# Fitting a minibinder to a DUF4352 protein

A phenylalanine flanked by glutamates sits on a loop of the DUF4352 domain-containing protein from Clostridium botulinum. It marks an acidic, tyrosine-rich site, the target of a 63-residue minibinder. All structures and outcomes here are model predictions, and none has been checked by experiment.

Target sequence: MTLNTPLLVETENGNYNLTIEGARATDNRNEFSEKEVKQVVFLDYTYENVSFDKDDLYIDEYAFQVLDDEGNVLDTYPVYDENRTPKDTPVGGKCKASGTFAVPTDSKNLNVTFVRGSQKVAKIIVPIN

Starting binder: GLPKLDYTPEERKEVQKAKPKRIEKKGITPEEFAEIAKDPEEYRELMKNLYYYFYEKIRKERR

In silico complex, binder last:
Amino acid sequence: MTLNTPLLVETENGNYNLTIEGARATDNRNEFSEKEVKQVVFLDYTYENVSFDKDDLYIDEYAFQVLDDEGNVLDTYPVYDENRTPKDTPVGGKCKASGTFAVPTDSKNLNVTFVRGSQKVAKIIVPIN
Amino acid sequence: GLPKLDYTPEERKEVQKAKPKRIEKKGITPEEFAEIAKDPEEYRELMKNLYYYFYEKIRKERR
């Protein structure tokens, strides 16, 4: 998959589009988190429900397996962009969302895999800006 | 808004119980907490981050 290019995801329950838009570093930290990070990064994406009608479509950060440049599997981080909150999305709707990841290194990229159940659907390298 | 969150009164009680103990473990003393609480904007940010912290934990447990 390619940045800012919709990926058609075909499932037994209908289709949707997923677009990875980029990664943004933030200086925001959560003082209650025990996670030690060098960076906190928003992974920005948009999804559009074309014909997925089993339930409202909902794609959150747990649909992504993310590695840093050193191959570390990244945990989430409890800081959120309130303008990009994942929402239940009915057929014909679209949602701008982000996931937030804890990066323990000075990595320049996220290695992102979109996962559906146990299936690895797509991979993309996303520069951190 | 915040992501939609549906949790029990017991989970809410854990948030309430966690405040003084959690603050100590995170290096925020009771004196520092009391000082933050005097500034409405700083208090609001602190409570938002506490909410986000438990929101993340609950979602991880439900996944």

The binder's third helix runs along the site, from target Phe32 past Pro78 and Tyr80 to Tyr62. Each mutant is built on, and compared with, the best design so far, called the current lead. Mutations are always in the binder.

## 1. Positions 2, 49 and 52

Q: How does mutating leucine 2 to phenylalanine, asparagine 49 to glutamate and tyrosine 52 to phenylalanine change binding?

A: It sharply erodes predicted binding, leaving no reliable pose. In the current lead, binder Asn49 hydrogen-bonds to target Glu31, and Tyr52 to target Glu82. Glutamate would set acid against acid, and phenylalanine lacks tyrosine's hydroxyl, so either may contribute.

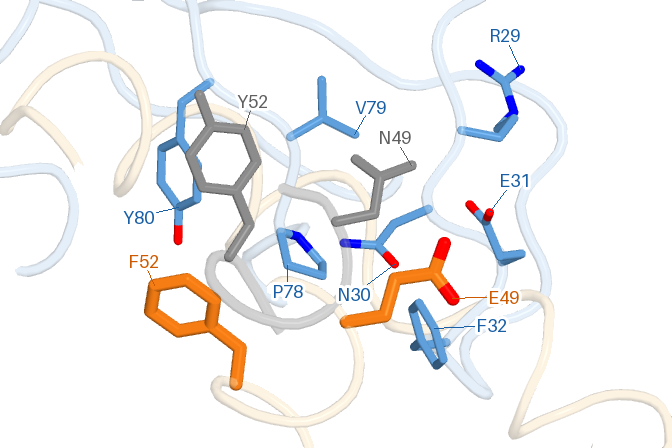
Asparagine 49 to glutamate and tyrosine 52 to phenylalanine, overlaid on the earlier pose near target Glu31 and Tyr80, with old side chains gray, new ones orange and target residues blue. In every panel, a dashed line is a polar contact in that particular model; only those that persist from model to model count as bonds in the text.

## 2. Positions 56, 59 and 63

Q: Would glutamate 56 to aspartate, arginine 59 to lysine and arginine 63 to glutamine make the binder bind any differently?

A: Yes, more strongly in the model, and this becomes the current lead. Binder Asp56 keeps the salt bridge to target Lys35 and hydrogen bond to Thr76, but no longer crowds the like-charged Asp75, which may explain the gain. Binder Lys59 still pairs with target Asp60 and Glu61. Binder Gln63 gives up arginine's salt bridge to target Asp60 but still rests on Tyr62.

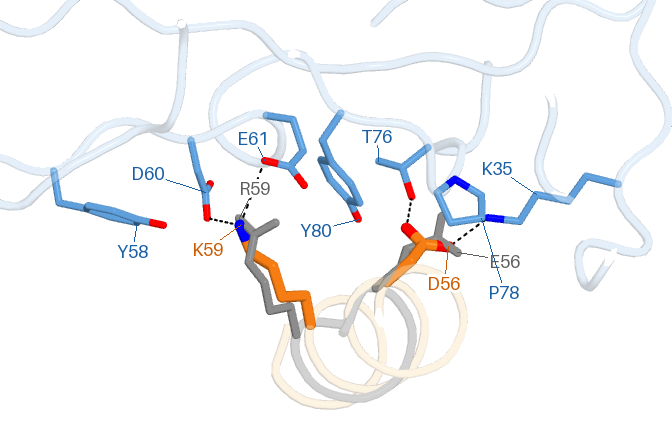
Glutamate 56 to aspartate and arginine 59 to lysine, with target Lys35, Asp60, Glu61 and Thr76.

## 3. Positions 27, 52 and 53

Q: Would glycine 27 to alanine, tyrosine 52 to methionine and tyrosine 53 to glutamate strengthen the grip?

A: No, the predicted grip is far weaker, and the model cannot place the binder with confidence. Binder Tyr52 lay against target Pro78 and Tyr80, and Tyr53 against target Phe32 and Ser33. Removing these rings plausibly strips away much of the packing surface.

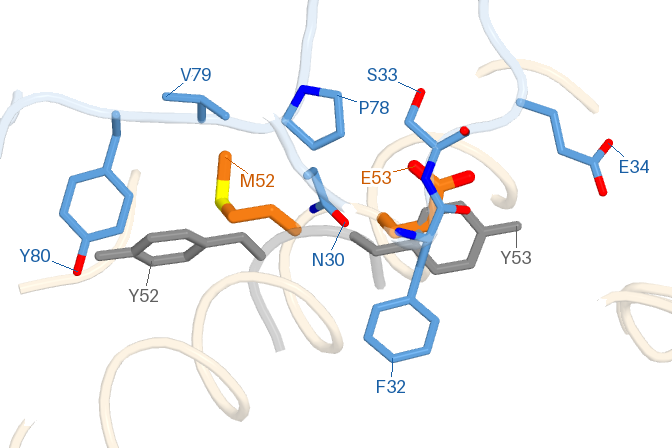
Tyrosine 52 to methionine and tyrosine 53 to glutamate, with target Phe32, Ser33, Pro78 and Tyr80.

## 4. Positions 22 and 55

Q: If we mutate arginine 22 to lysine and tyrosine 55 to proline, should we expect improvement?

A: No, expect a steep decline, with no trustworthy pose. Binder Arg22 has no steady target contact at this stage, whereas Tyr55 leans on target Tyr80. Proline removes that ring and tends to break helices, making it the likelier cause.

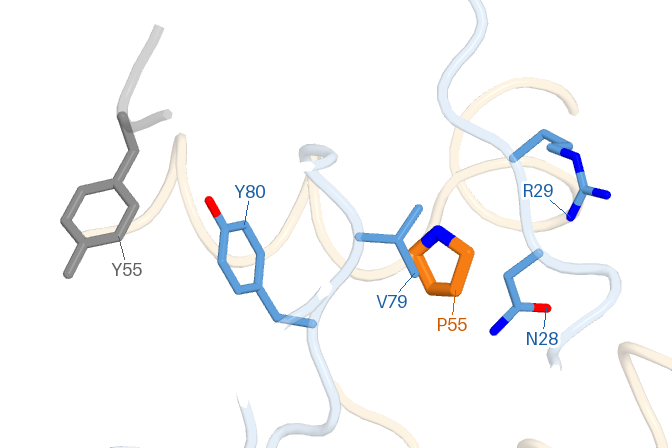
Tyrosine 55 to proline, overlaid on the earlier pose near target Val79 and Tyr80.

## 5. Positions 23, 48 and 50

Q: What do isoleucine 23 to aspartate, lysine 48 to aspartate and leucine 50 to histidine do to binding?

A: They severely erode predicted binding, and no convincing pose emerges. Binder Lys48 formed a salt bridge with target Glu82, which aspartate would repel. Binder Leu50 touched target Phe32, and making it and Ile23 polar probably spoils the greasy surface around that ring.

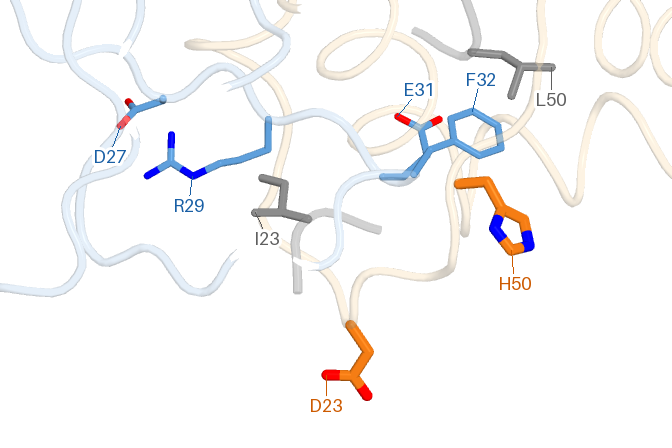
Isoleucine 23 to aspartate and leucine 50 to histidine, overlaid on the earlier pose near target Glu31 and Phe32.

## 6. Positions 46 and 55

Q: Would leucine 46 to proline and tyrosine 55 to phenylalanine leave binding any different?

A: Yes, it is predicted to be weaker, and the pose shifts. Binder Pro46 still touches target Phe32 but loses leucine's contact with Glu31. Binder Phe55 still meets target Tyr80. Strain from proline in the third helix is a reasonable suspect, though the missing hydroxyl could also matter.

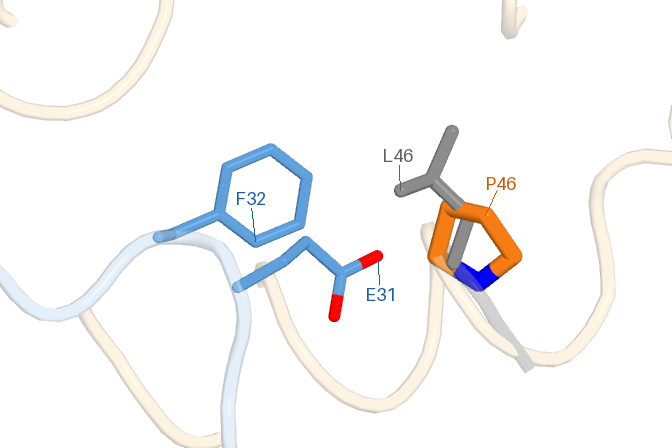
Leucine 46 to proline, with target Glu31 and Phe32.

## 7. Positions 46, 48 and 52

Q: Would leucine 46 to phenylalanine, lysine 48 to alanine and tyrosine 52 to arginine tighten the hold?

A: No, the modelled hold weakens. Binder Arg52 keeps the packing on target Pro78 and Tyr80 and forms a salt bridge with Glu82, but Ala48 gives up its own link to that acid. Binder Phe46 loses touch with target Glu31, and Lys59 with target Glu61. The new charge pair apparently cannot cover the losses.

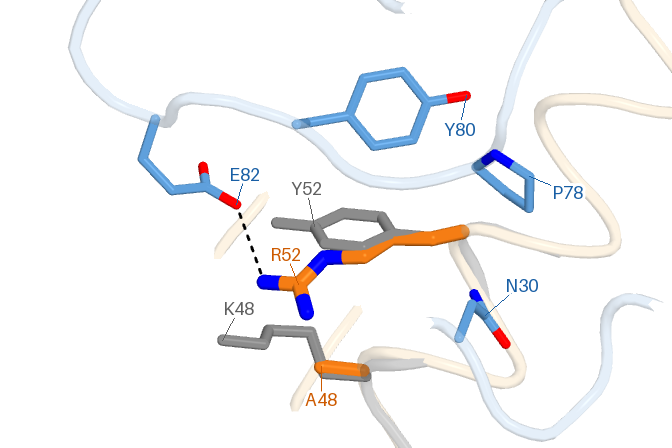
Tyrosine 52 to arginine and lysine 48 to alanine, with target Pro78, Tyr80 and Glu82.

## 8. Positions 5 and 23

Q: If we introduce leucine 5 to glutamate and isoleucine 23 to leucine, should the binder improve?

A: Yes, a large improvement is expected, and this becomes the current lead. Binder Leu23, in the first helix, reaches target Phe32, which isoleucine did not steadily touch. Binder Arg22 gains a hydrogen bond to the backbone of that same phenylalanine, and Gly1 now hydrogen-bonds to target Glu82 and Thr85.

Leucine's different branching may suit the ring better. Binder position 5 has no steady target contact before or after, but could influence how the N-terminal loop lies, so neither mutation earns sole credit.

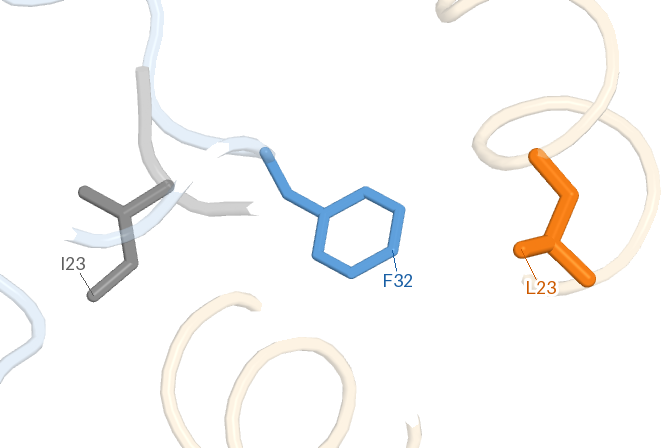
Isoleucine 23 to leucine beside target Phe32, with the old binder overlaid on the new pose.

## 9. Positions 49 and 55

Q: How do asparagine 49 to glutamine and tyrosine 55 to leucine affect binding?

A: They greatly erode predicted binding. Binder Gln49 stops packing against target Glu31 and now hydrogen-bonds to its backbone, while Leu55 still touches target Tyr80. Binder Gly1 loses its hydrogen bonds, and Lys25 its salt bridge to target Glu34. A longer amide or a lost ring may unsettle the wider fit.

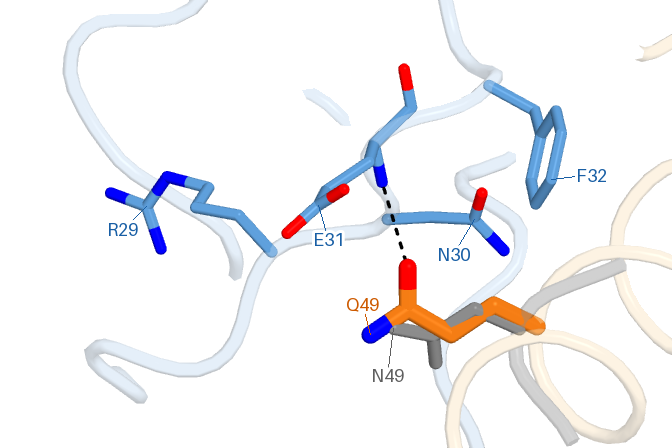
Asparagine 49 to glutamine, with target Asn30, Glu31 and Phe32.

## 10. Positions 1, 2 and 63

Q: Would glycine 1 to asparagine, leucine 2 to phenylalanine and glutamine 63 to arginine alter binding?

A: Yes, the model has it binding more weakly. Binder Asn1 merely rests against target Glu82, without glycine's backbone hydrogen bonds, and Phe2 makes no steady contact. Binder Arg63 touches target Tyr62 just as glutamine did. The loss therefore seems to lie at the N-terminus.

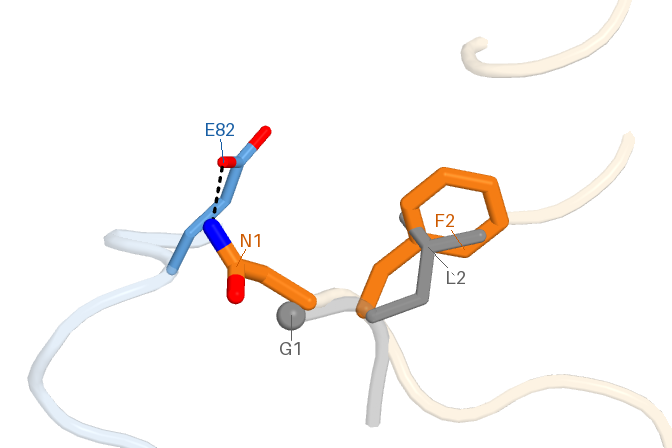
Glycine 1 to asparagine and leucine 2 to phenylalanine, with target Glu82.

## 11. Positions 2, 22 and 53

Q: Would leucine 2 to histidine, arginine 22 to isoleucine and tyrosine 53 to valine firm up the grip?

A: No, the predicted grip weakens greatly. Binder Ile22 still touches target Phe32 but cannot reproduce arginine's hydrogen bond to its backbone or salt bridge to Glu34. Binder Val53 keeps tyrosine's neighbours and adds target Pro78, while His2 only grazes the target and Gly1 comes loose. Packing alone seems a poor substitute for the polar links.

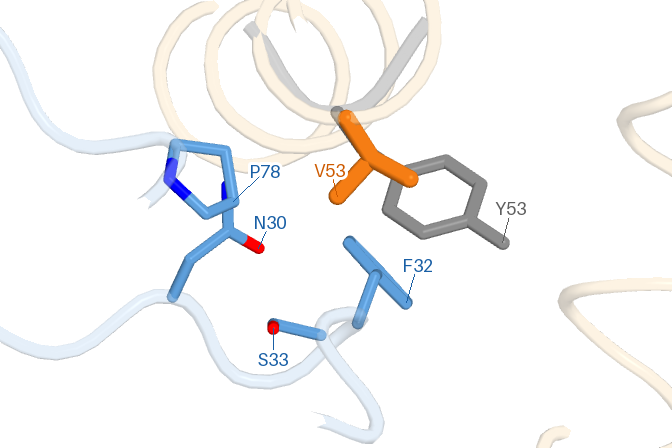
Tyrosine 53 to valine, with target Phe32, Ser33 and Pro78.

## 12. Positions 48 and 56

Q: Should we expect lysine 48 to glutamate and aspartate 56 to glutamate to improve the binder?

A: No, expect a large decline and a shifted pose. Binder Glu56 leaves target Lys35, Thr76 and Pro78 and only brushes Tyr62, and Gly1 loses its hold. Binder Lys48 was only just touching target Glu82, but an acid there may be repelled. Glutamate 56 reached target Lys35 in the starting design, so its length alone does not explain the shift.

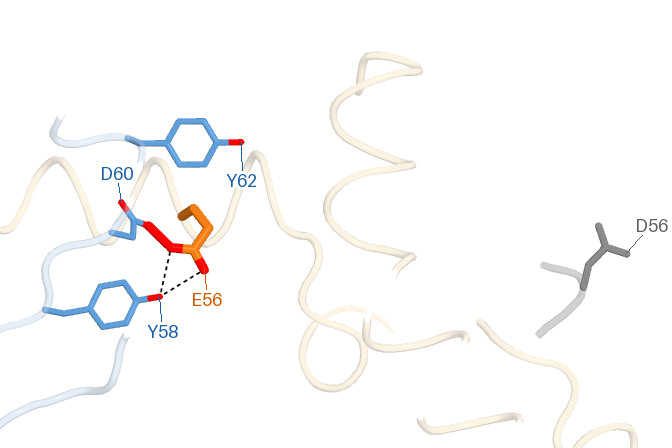
Aspartate 56 to glutamate near target Asp60 and Tyr62, with the old binder overlaid on the new pose.

## 13. Positions 1 and 50

Q: What happens to binding with glycine 1 to phenylalanine and leucine 50 to isoleucine?

A: Predicted binding falls steeply. Binder Phe1 has no steady contact where glycine bonded to target Glu82 and Thr85, whereas Ile50 still meets target Phe32. A bulky first residue may keep the backbone from settling, though isoleucine's poorer fit to helices could contribute.

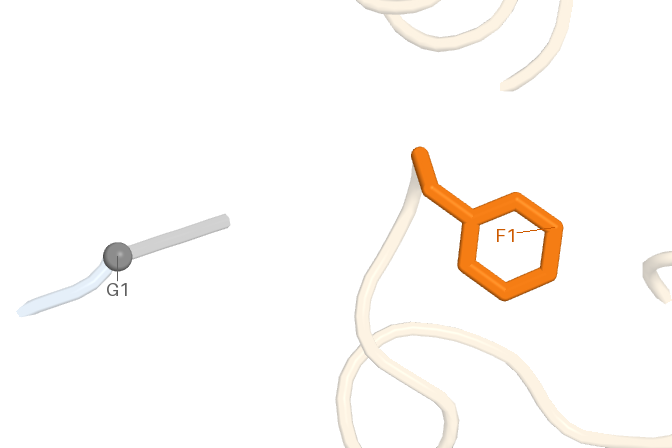
Glycine 1 to phenylalanine, with the old binder overlaid on the new pose and no target residue near enough to draw.

## 14. Positions 4 and 49

Q: Would lysine 4 to serine and asparagine 49 to glutamine make any difference to binding?

A: Yes, it is far weaker in the prediction, and the pose moves. Binder Ser4 grazes target Tyr58 and Ile59, where lysine had no steady contact. Binder Gln49 again stops packing on target Glu31, and the backbone hydrogen bonds involving binder Gly1 and Arg22 disappear. This hints that the shorter asparagine fits better, although glutamine is never tried alone.

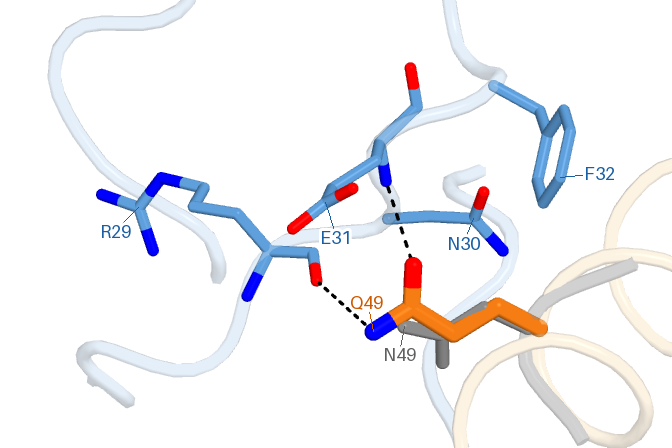
Asparagine 49 to glutamine, with target Arg29, Asn30, Glu31 and Phe32.

## 15. Positions 1, 56 and 60

Q: Would glycine 1 to histidine, aspartate 56 to methionine and lysine 60 to isoleucine strengthen the grip?

A: No, the computed grip is much weaker, with no dependable pose. Binder Asp56 paired with target Lys35, and binder Lys60 with target Asp75. Hydrophobic replacements cannot form those salt bridges, and histidine may also disturb the N-terminal hydrogen bonds.

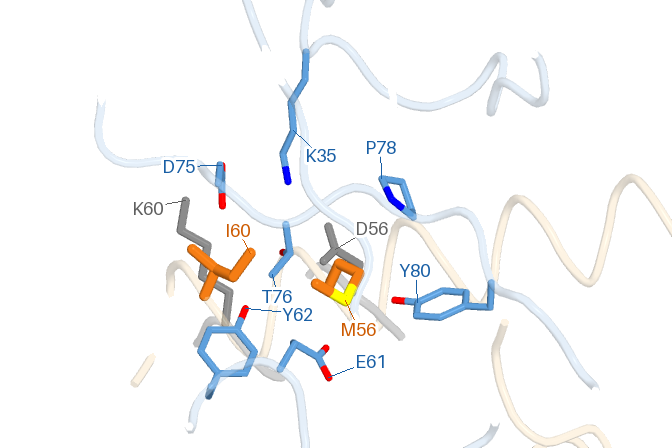
Aspartate 56 to methionine and lysine 60 to isoleucine, overlaid on the earlier pose near target Lys35 and Asp75.

## 16. Positions 22, 56 and 63

Q: If we make arginine 22 to glutamine, aspartate 56 to glutamate and glutamine 63 to arginine, should the binder improve?

A: No, expect a large decline. Binder Gln22 retains only its packing on target Phe32. Binder Glu56 keeps the salt bridge to target Lys35 but again approaches Asp75, and Arg63 gains nothing over glutamine. Binder Gly1 also lets go. Lost polar links and renewed repulsion probably both count.

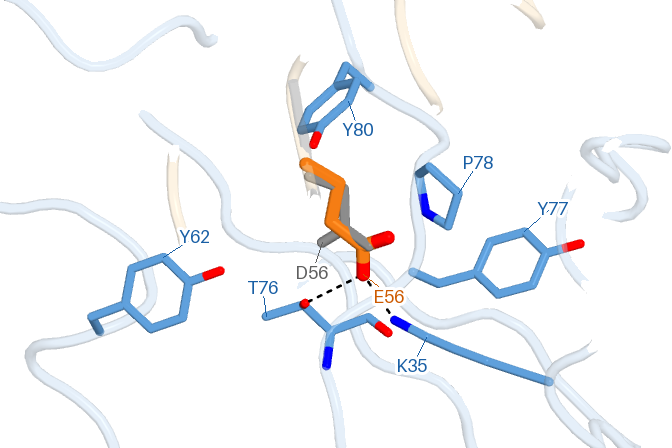
Aspartate 56 to glutamate, with target Lys35, Thr76, Tyr77 and Pro78.

## 17. Positions 2, 50 and 53

Q: How do leucine 2 to proline, leucine 50 to alanine and tyrosine 53 to arginine change binding?

A: They badly erode predicted binding, and the binder's placement becomes uncertain. Binder Leu50 and Tyr53 both lay against target Phe32, while Leu2 hardly touched the target. Shrinking one wall of that pocket and charging another probably leaves the ring poorly covered.

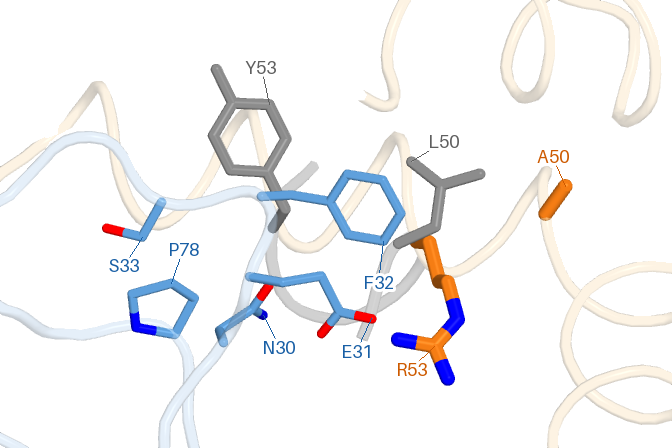
Leucine 50 to alanine and tyrosine 53 to arginine, overlaid on the earlier pose near target Phe32 and Ser33.

## 18. Positions 4 and 55

Q: Would lysine 4 to serine and tyrosine 55 to leucine leave the binder binding differently?

A: Yes, much more weakly according to the model. Binder Ser4 makes no steady contact, and Leu55 still touches target Tyr80. Yet binder Gly1 loses its hydrogen bonds, as does Lys59 with target Tyr58. The contacts at the mutated positions do not explain the drop.

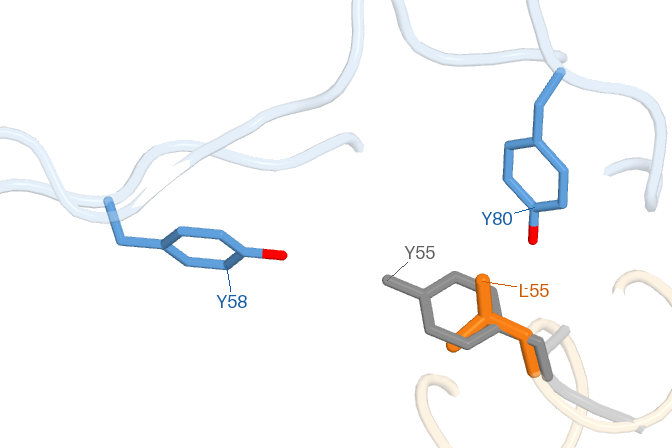
Tyrosine 55 to leucine, with target Tyr58 and Tyr80.

## 19. Positions 4 and 12

Q: Would lysine 4 to serine and arginine 12 to glutamine strengthen the hold?

A: No, the predicted hold is far weaker, although neither position steadily touches the target before or after. Binder Gly1 loses its bond to target Glu82, and binder Lys25 and Lys59 their salt bridges to target Glu34 and Glu61. The cause must be inferred: less positive charge may reduce attraction to this acidic site, or the binder's shape may change.

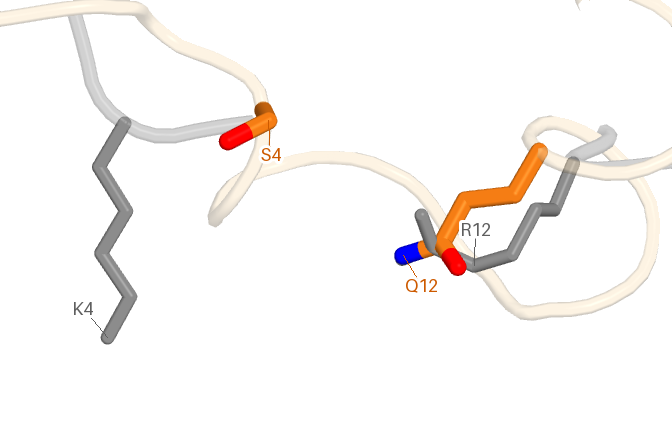
Lysine 4 to serine and arginine 12 to glutamine, with the old binder overlaid on the new pose and no target residue near enough to draw.

## What this target wants

The best design is mutant 8, which also carries the mutations of mutant 2. It is predicted to bind far better than the starting binder, with a confidently modelled interface.

Final binder: GLPKEDYTPEERKEVQKAKPKRLEKKGITPEEFAEIAKDPEEYRELMKNLYYYFYDKIKKERQ

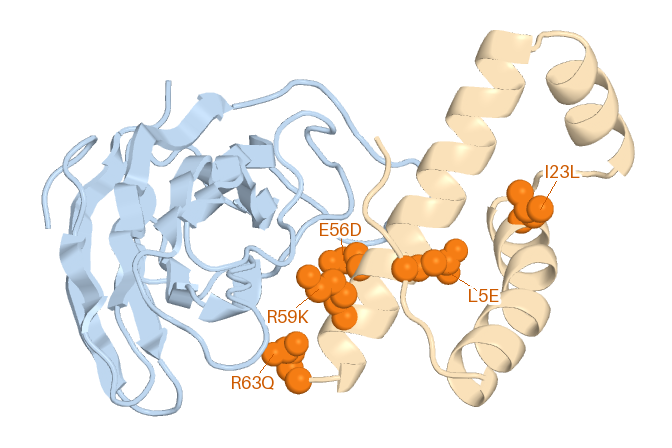
The final complex, with the target pale blue, the binder pale orange and side chains that differ from the start as orange spheres.

The predictions favor a hydrophobic pocket around target Phe32, built from binder Leu23, Ile28, Leu46, Leu50 and Tyr53. At its rim, binder Arg22, Lys26 and Asn49 hydrogen-bond to the target loop, while Arg22 and Lys25 pair with target Glu34. Binder Tyr52 and Tyr55 supply rings against target Tyr80, and glycine at binder position 1 goes with backbone hydrogen bonds to target Glu82 and Thr85.

Further along, they favor matched charges: a short acid at binder position 56 for target Lys35, lysine at 59 for target Asp60 and Glu61, and lysine at 60 for target Asp75. Neutral glutamine at binder position 63 suffices against target Tyr62.

Because mutations come in groups, the warnings for individual positions are inferences. The predictions disfavor proline in the third helix, acids at binder positions 48 and 49, small or charged residues in the pocket, larger residues at position 1, and loss of positive charge, even at positions that never steadily touch the target.